Designing an antibody Fv against a Curtobacterium immunity protein

The target was a contact-dependent growth inhibition system immunity protein from an unclassified Curtobacterium: MKPSLERLRELGALAPHVYDFLAAYFNYDWDLDYADAESLYADSLDRLRPTARDQYVAEARLLERELPDDESVLEYIYWVGAAIDFEGDFGVSPVEWLRGLVERLEHPRPLPSDHRESSSG

The starting Fv, with heavy (HC) and light (LC) chains each numbered sequentially: VH: QVQLQQSGPRLVRPSQTLSLTCAISGDSVSSKKIFWSWIRQSPSRGLEWLGRTFYRNQWQNKYAVSVESRITVNPDTSRNQFTLQLNSVTPEDTALYYCARAPVGPPDDYGFDYWGQGTLVTVSS VL: QSALTQPASVSGSPGQSITISCTGTSSDVELSPIVHWYQQHPDKAPKVLLYEVDYRPSGVSSRFSGSKSGNTASLTISGLQAEDQADYHCQSLLLGFEDVFGGGTKLTVL

The two are predicted to dock like this:
């Protein structure tokens, strides 16, 4: 079911940090700044501090509950204005992409300083 | 270093438009992942966020509900500045007005990390 | 009134610890864990003091710390000093994409 504009605005207001992240990081030129979506997530989501991460997780889970099918996720991302090519950038459907966002927020990869400390001398 | 320099008239008559400018040095108004905001401060209401502009291929603005019918924030890339216009002012709009910068999203969500010097605007006849 | 409530004033003596609260004002306003604190001396713009409840940026004294429990965030200043006399503001992003500041707290060092 295609959500109304009013519903999209309502969901954005309930998930404002995720909204701002998607709008800012997946700008039209994001693939000039990042080699791929993995490197974008490494520079952003993986670096969230635990307190802020809890909020991003809560918002992303809300979106997953309220956007249950490909059409609703697609319309939300289009309304946000995020330049996400679900198949090209992630190799997944819109719903699978949203599930992956929640998964990455819940299970971040190691911080760069931990990586640097283990590899540098 | 990032600096925000404000300018604009300090006295505005009721029903007119308040207009302020924030000039940016050390950064660009079209920088990705940065919100450029206007905030005001009065003894009765404290700090009050008014709205922001944000560049992503095109300009996107968000405004506080309390002023959304009267406010416009205008970026100007050629002069590297952004302006506040507040229409139909009343004495209740008398306040110290600030422009401010905020990084967006992780890990740079530091709130408002750079502020202008402030402009006290009096709305009175 | 602001959707975030702070006490209007707090006082303490040098060396004491004091706490300033920031609470969502209604059941419709839920305080996000992404809460920032600002210090403002007279005639100066606010300066960010703490990010995201408890993250202290470089250059801010370790005497400043933050916490959150339920719908209340707290700023604690230990070892109170004369230069801590200032206004303190909390800020959070609430529903509708509005950055909202608390009403502010004037700290007096006796």
């Amino acid at each position: 079911m295609k959500p109304s504009l009013e519903r999209l605005r309502e969901l954005g207001a309930l998930a404002p940090h995720v909204y701002d992240f998607l709008a800012a990081y997946f700008n039209y030129d994001w693939d000039l700044d990042y080699a791929d979506a993995e490197s974008l997530y490494a520079d952003s989501l993986d670096r969230l501090r635990p307190t802020a991460r809890d909020q991003y997780v809560a918002e992303a889970r809300l979106l997953e509950r309220e956007l249950p099918d490909d059409e609703s996720v697609l319309e939300y991302i289009y309304w946000v204005g995020a330049a996400i090519d679900f198949e090209g950038d992630f190799g997944v459907s819109p719903v699978e992409w949203l599930r992956g966002l929640v998964e990455r927020l819940e299970h971040p990869r190691p911080l760069p300083s931990d990586h640097r400390e283990s590899s540098s001398g | 270093q990032v600096q925000l320099q404000q300018s604009g008239p300090r006295l505005v008559r009721p029903s007119q438009t308040l207009s302020l400018t924030c000039a940016i040095s050390g950064d660009s108004v079209s920088s990705k992942k940065i919100f450029w905001s206007w905030i005001r401060q009065s003894p009765s209401r404290g700090l009050e966020w008014l709205g922001r502009t944000f560049y992503r291929n095109q300009w996107q603005n968000k405004y506080a509900v309390s002023v959304e019918s009267r406010i416009t924030v205008n970026p100007d890339t050629s002069r590297n500045q952004f302006t506040l216009q507040l229409n139909s002012v009343t004495p209740e709009d008398t306040a110290l007005y600030y422009c401010a910068r905020a990084p967006v999203g992780p890990p740079d969500d530091y709130g408002f990390d750079y502020w202008g010097q402030g402009t006290l605007v009096t709305v009175s006849s | 009134q602001s959707a975030l409530t702070q006490p209007a004033s707090v006082s303490g003596s040098p060396g004491q610890s004091i706490t300033i609260s920031c609470t969502g004002t209604s059941s419709d306003v839920e305080l996000s864990p992404i809460v920032h604190w600002y210090q403002q001396h007279p005639d100066k713009a606010p300066k960010v003091l703490l990010y995201e409840v408890d993250y202290r940026p470089s250059g801010v004294s370790s005497r400043f710390s933050g916490s959150k429990s339920g719908n209340t965030a707290s700023l604690t200043i230990s070892g109170l000093q004369a230069e801590d006399q200032a206004d303190y503001h909390c800020q959070s992003l609430l529903l509708g994409f509005e950055d909202v500041f608390g009403g502010g707290t004037k700290l007096t060092v006796l």

All structures and binding outcomes described here were computed, and none was measured.

The first design, HC K33I + HC P106Y, was predicted to bind far worse than the start. HC K33 had hydrogen-bonded to target Y34, while HC P106 in CDR-H3 had nestled against target F21, S44, L48 and Y56. The mutant could not be placed reliably on the target, so the cause remained unclear.

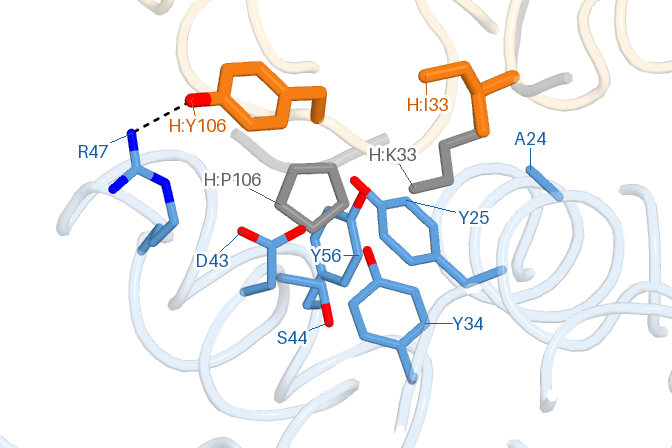
HC K33I + HC P106Y near target Y25, Y34 and S44, with old side chains gray, new ones orange and target residues blue. Throughout, dashed lines are the polar contacts of just the one model drawn; only those that persist from model to model count as bonds in the text.

LC P33F + LC F97H left predicted binding essentially unchanged. Replacing the CDR-L1 proline traded packing on target T51 and Q55 for a backbone hydrogen bond to Q55. In CDR-L3, the histidine still lay against target P16 and Y19. The start remained the working design.

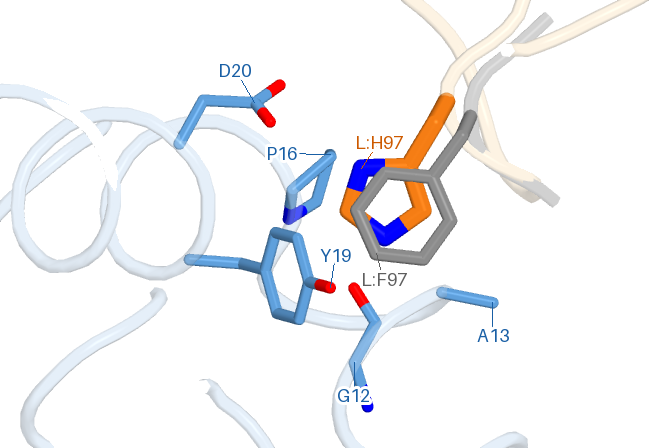
LC F97H near target G12, P16 and Y19.

LC F97A was predicted to be neutral. The phenylalanine had covered target G12, A13, P16 and Y19, whereas alanine reached only P16. Despite its broad footprint, the ring apparently contributed little.

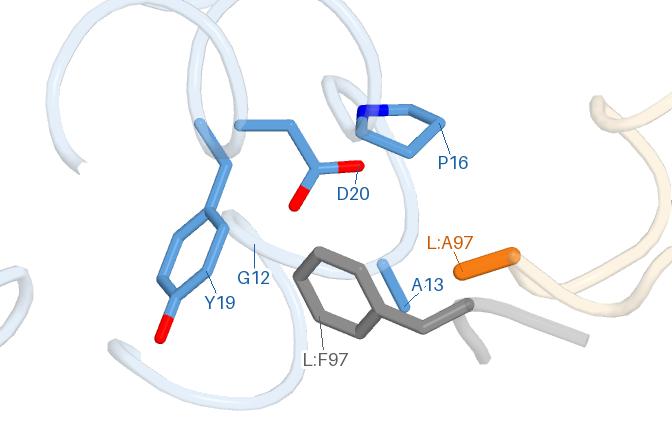
LC F97A beside target A13, P16 and Y19.

For HC K33W + LC L93T, the predicted effect was negative. Tryptophan preserved the packing on target A24 and Y25 but lost the hydrogen bond to target Y34. The smaller threonine only grazed target P16 and H17, where leucine had rested. Either loss could have been responsible.

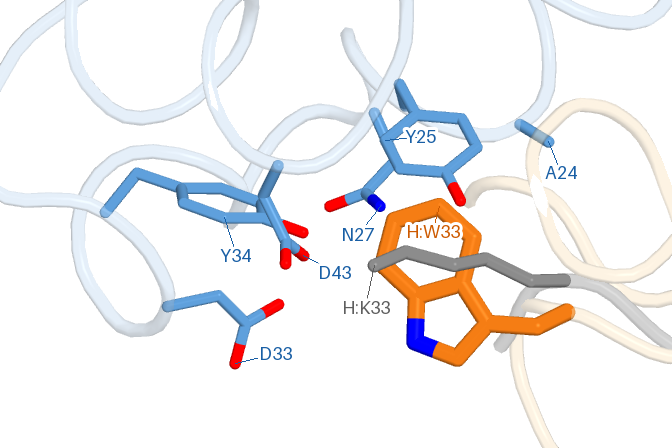
HC K33W near target A24, Y25 and Y34.

HC D108Y + LC P33L improved predicted binding and became the working design. The CDR-H3 aspartate had lacked a steady partner, whereas tyrosine lay against target R49, a common pairing of ring and arginine. Leucine packed against target D54 and Q55, and its backbone hydrogen-bonded to Q55. Neither mutation could be credited alone.

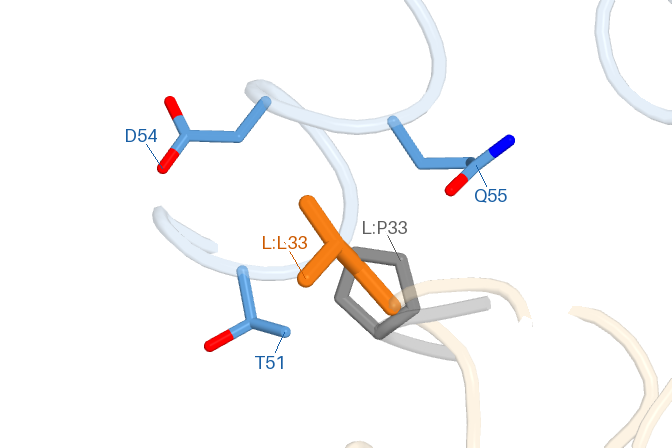
LC P33L beside target T51, D54 and Q55.

With LC L33S, predicted binding was unchanged from this new working design. Serine kept the backbone hydrogen bond to target Q55 and replaced leucine's packing with hydrogen bonds to target T51 and Q55. Hydrophobic bulk seemed unnecessary here, though leucine stayed.

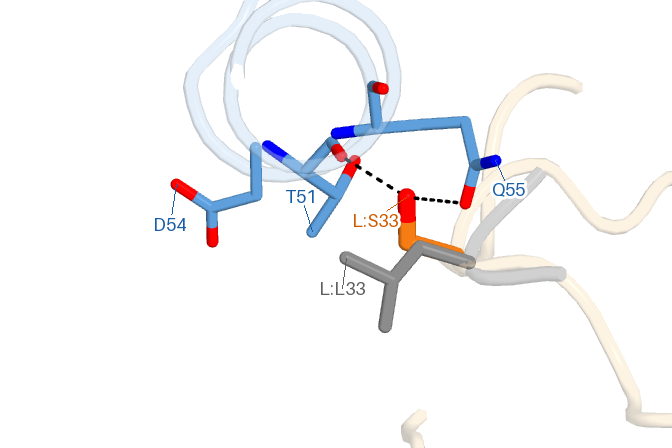
LC L33S beside target T51, D54 and Q55.

HC P106W + LC L94S was computed to be unfavorable. The proline had by now settled against target S44 and R47, while tryptophan met R47 and L48. LC position 94 merely brushed target P16 in both designs, so losing the compact, rigid proline was the likelier cause.

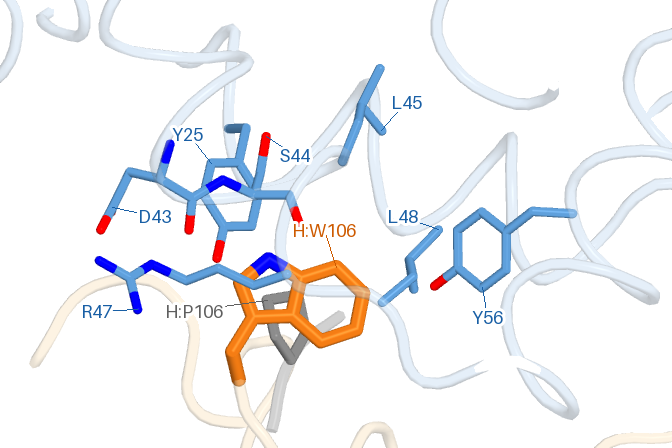
HC P106W near target S44, R47 and L48.

LC L33Y + LC I34P reduced predicted binding. Tyrosine touched target H17 and Q55 but lacked the backbone hydrogen bond to Q55. Proline reached only target Q55, where isoleucine had also covered H17 and A52, and the salt bridge from LC E52 to target R49 disappeared. A reshaped CDR-L1 may have been responsible.

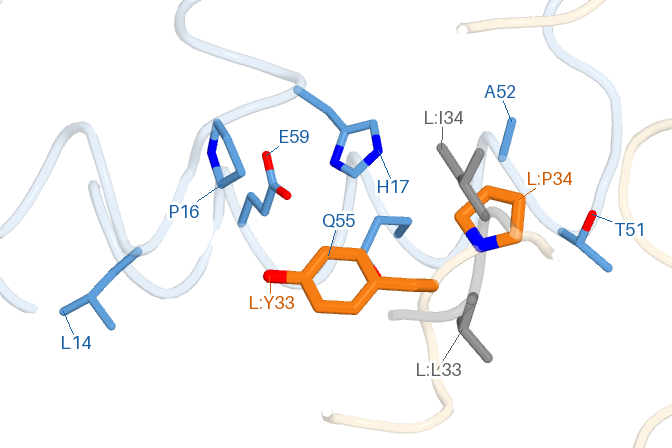
LC L33Y + LC I34P near target H17, A52 and Q55.

HC Y108E + LC L33P was predicted to be deleterious. Glutamate exchanged tyrosine's packing on target R49 for a salt bridge with target R47. Proline, which has no backbone NH, lost the hydrogen bond to target Q55. The new charge pair apparently could not make up for removing both previously accepted mutations.

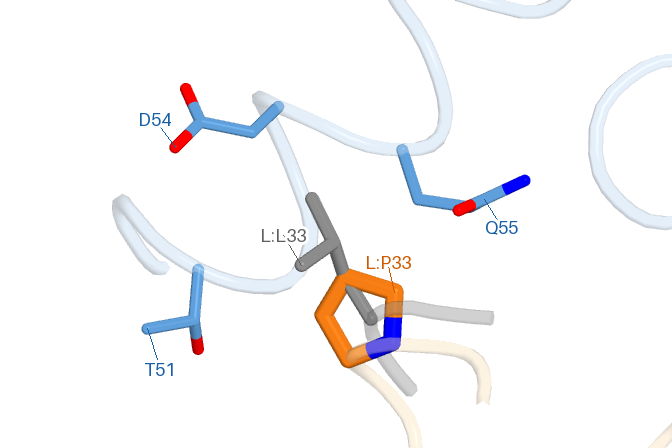
LC L33P beside target T51, D54 and Q55.

The predicted effect of HC F35K + LC L33N was neutral. Lysine formed a salt bridge with target D20, where phenylalanine had packed, but HC R52 lost its own bridge to D20, suggesting a simple change of partner. Asparagine retained the backbone hydrogen bond to target Q55.

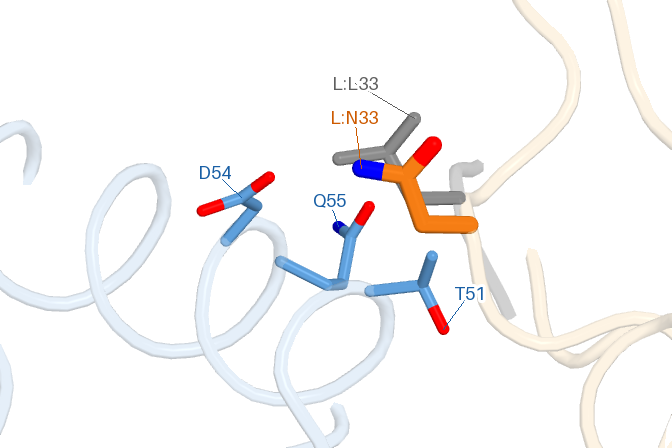
LC L33N beside target T51, D54 and Q55.

HC V104L + LC E52R was computed to be strongly unfavorable. Valine had fitted against target D20 and A24, and the CDR-L2 glutamate had paired with target R49. Repulsion between the arginines was plausible, but no dependable structure of the complex emerged to support it.

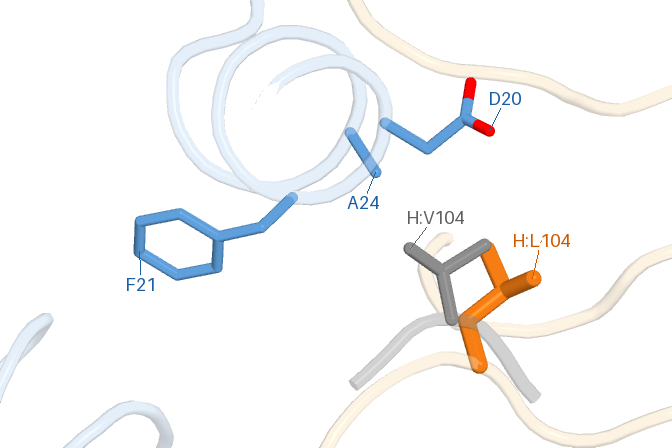
HC V104L, overlaid on the working design's pose, near target D20, F21 and A24.

Predicted binding was greatly reduced by LC V53Y + LC Y55R. The new tyrosine packed against target T51, which valine had hardly reached. The arginine replaced a ring lying on target R49 with a like charge, the Fv shifted, and HC D109 lost its hold on target Y56. Repulsion was the likely explanation, although neither mutation was tested alone.

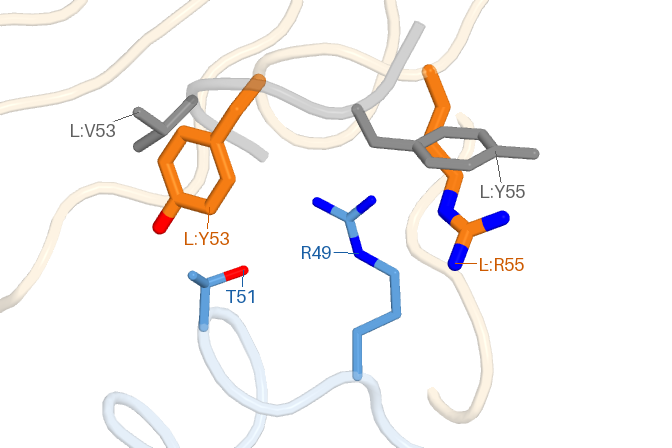
LC V53Y + LC Y55R near target R49 and T51.

HC I34L was predicted to be beneficial and joined the working design. Neither side chain at this CDR-H1 position made steady contact with the target. Nearby, HC K32 switched its salt bridge from target D33 to D29, and HC R52 lost its bridge to target D20. These contacts did not explain the gain.

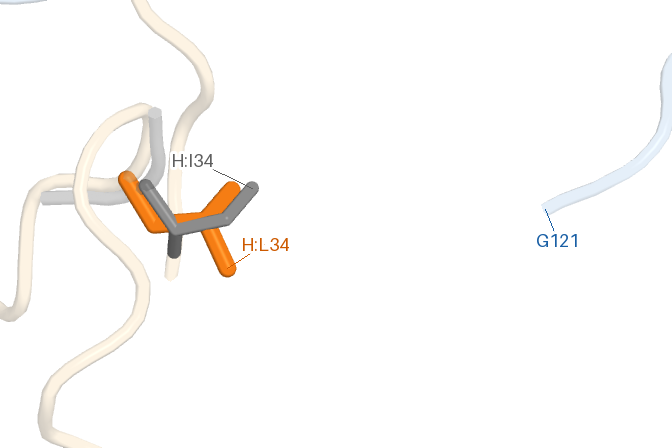
HC I34L shown with target G121.

HC R56Y + LC L31Y had a positive predicted effect, and both mutations were carried forward. The CDR-H2 tyrosine kept arginine's packing on target A23 and A24 while adding packing and a hydrogen bond to target D20. A ring tipped with a hydroxyl suits such a patch of alanines beside a carboxylate. LC Y31 only skimmed target Q55, but its share of the gain was not isolated.

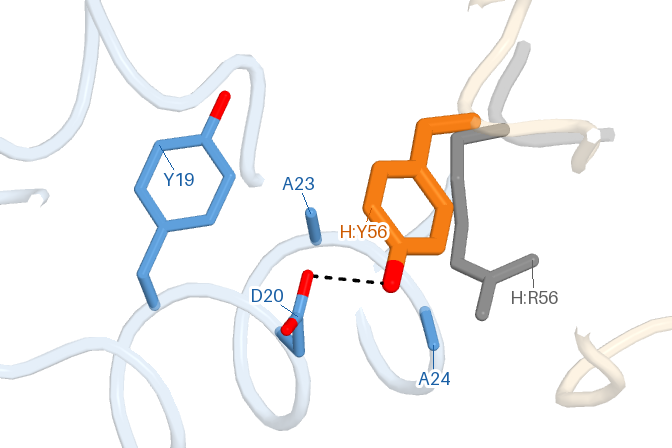
HC R56Y near target D20, A23 and A24.

HC V104I + LC F97H made no appreciable difference to predicted binding. Isoleucine, β-branched like valine, sat on the same target residues, D20 and A24. Histidine covered only target P16 and Y19, again suggesting that phenylalanine's wider reach was dispensable.

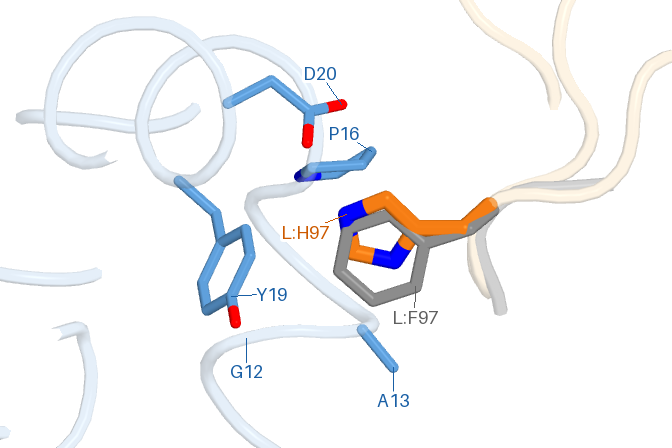
LC F97H near target P16, Y19 and D20.

On its own, LC L33N was predicted to be neutral. Asparagine gave up the packing on target D54 and Q55, kept the backbone hydrogen bond to Q55 and added one through its side chain, much as serine had.

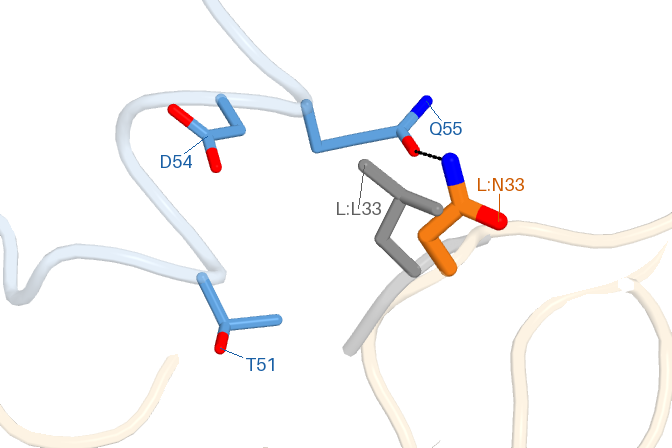
LC L33N near target T51, D54 and Q55.

The design carrying HC N57E + LC G96W was predicted to bind worse. Asparagine had hydrogen-bonded to the backbone of target Y28 and G81, whereas glutamate, whose charged side chain cannot donate hydrogen bonds, only packed against Y28. Tryptophan gained packing on target A13 but replaced a flexible glycine, so either mutation could have carried the cost.

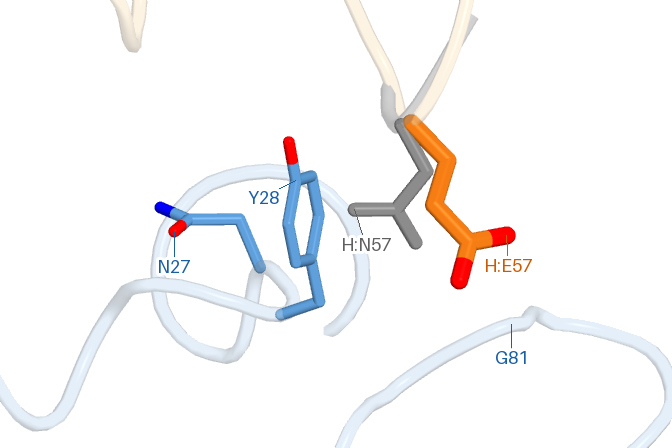
HC N57E near target N27, Y28 and G81.

The best design overall, HC I34L + HC R56Y + HC D108Y + LC L31Y + LC P33L, was predicted to bind far better than the start, with a confidently modelled interface: VH: QVQLQQSGPRLVRPSQTLSLTCAISGDSVSSKKLFWSWIRQSPSRGLEWLGRTFYYNQWQNKYAVSVESRITVNPDTSRNQFTLQLNSVTPEDTALYYCARAPVGPPYDYGFDYWGQGTLVTVSS VL: QSALTQPASVSGSPGQSITISCTGTSSDVEYSLIVHWYQQHPDKAPKVLLYEVDYRPSGVSSRFSGSKSGNTASLTISGLQAEDQADYHCQSLLLGFEDVFGGGTKLTVL

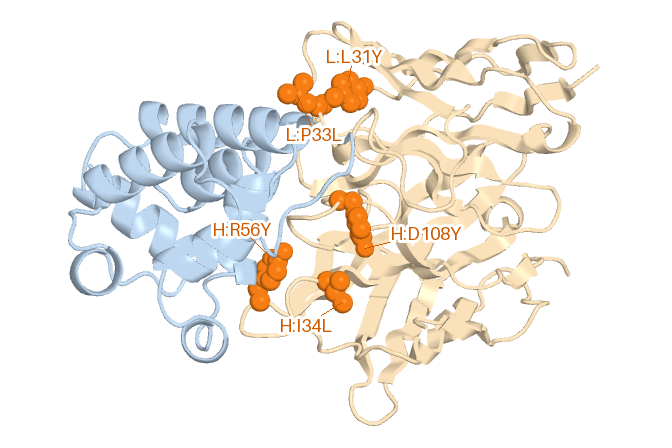
The final complex, with the target pale blue, the binder pale orange and side chains that differ from the start as orange spheres.

Against this target, the predictions favored tyrosine at HC 56, facing target D20, A23 and A24, together with tyrosine at LC 31. They also favored leucine at HC 34, for reasons the contacts left open, and tyrosine at HC 108 together with leucine at LC 33, although that tyrosine's contact with target R49 did not persist in the final complex. Serine and asparagine served about as well at LC 33, each keeping the backbone hydrogen bond to target Q55. LC 97 tolerated alanine or histidine, and HC 104 either valine or isoleucine.

Judging from paired mutations, the predictions also favored keeping hydrogen-bond donors at HC K33 and HC N57, the compact HC P106, and aliphatic packing from LC I34 and LC L93. Around target R49 they preferred the acidic LC E52 and the aromatic LC Y55. Positive charge there was the clearest thing to avoid, since both designs that included it were predicted to bind far worse.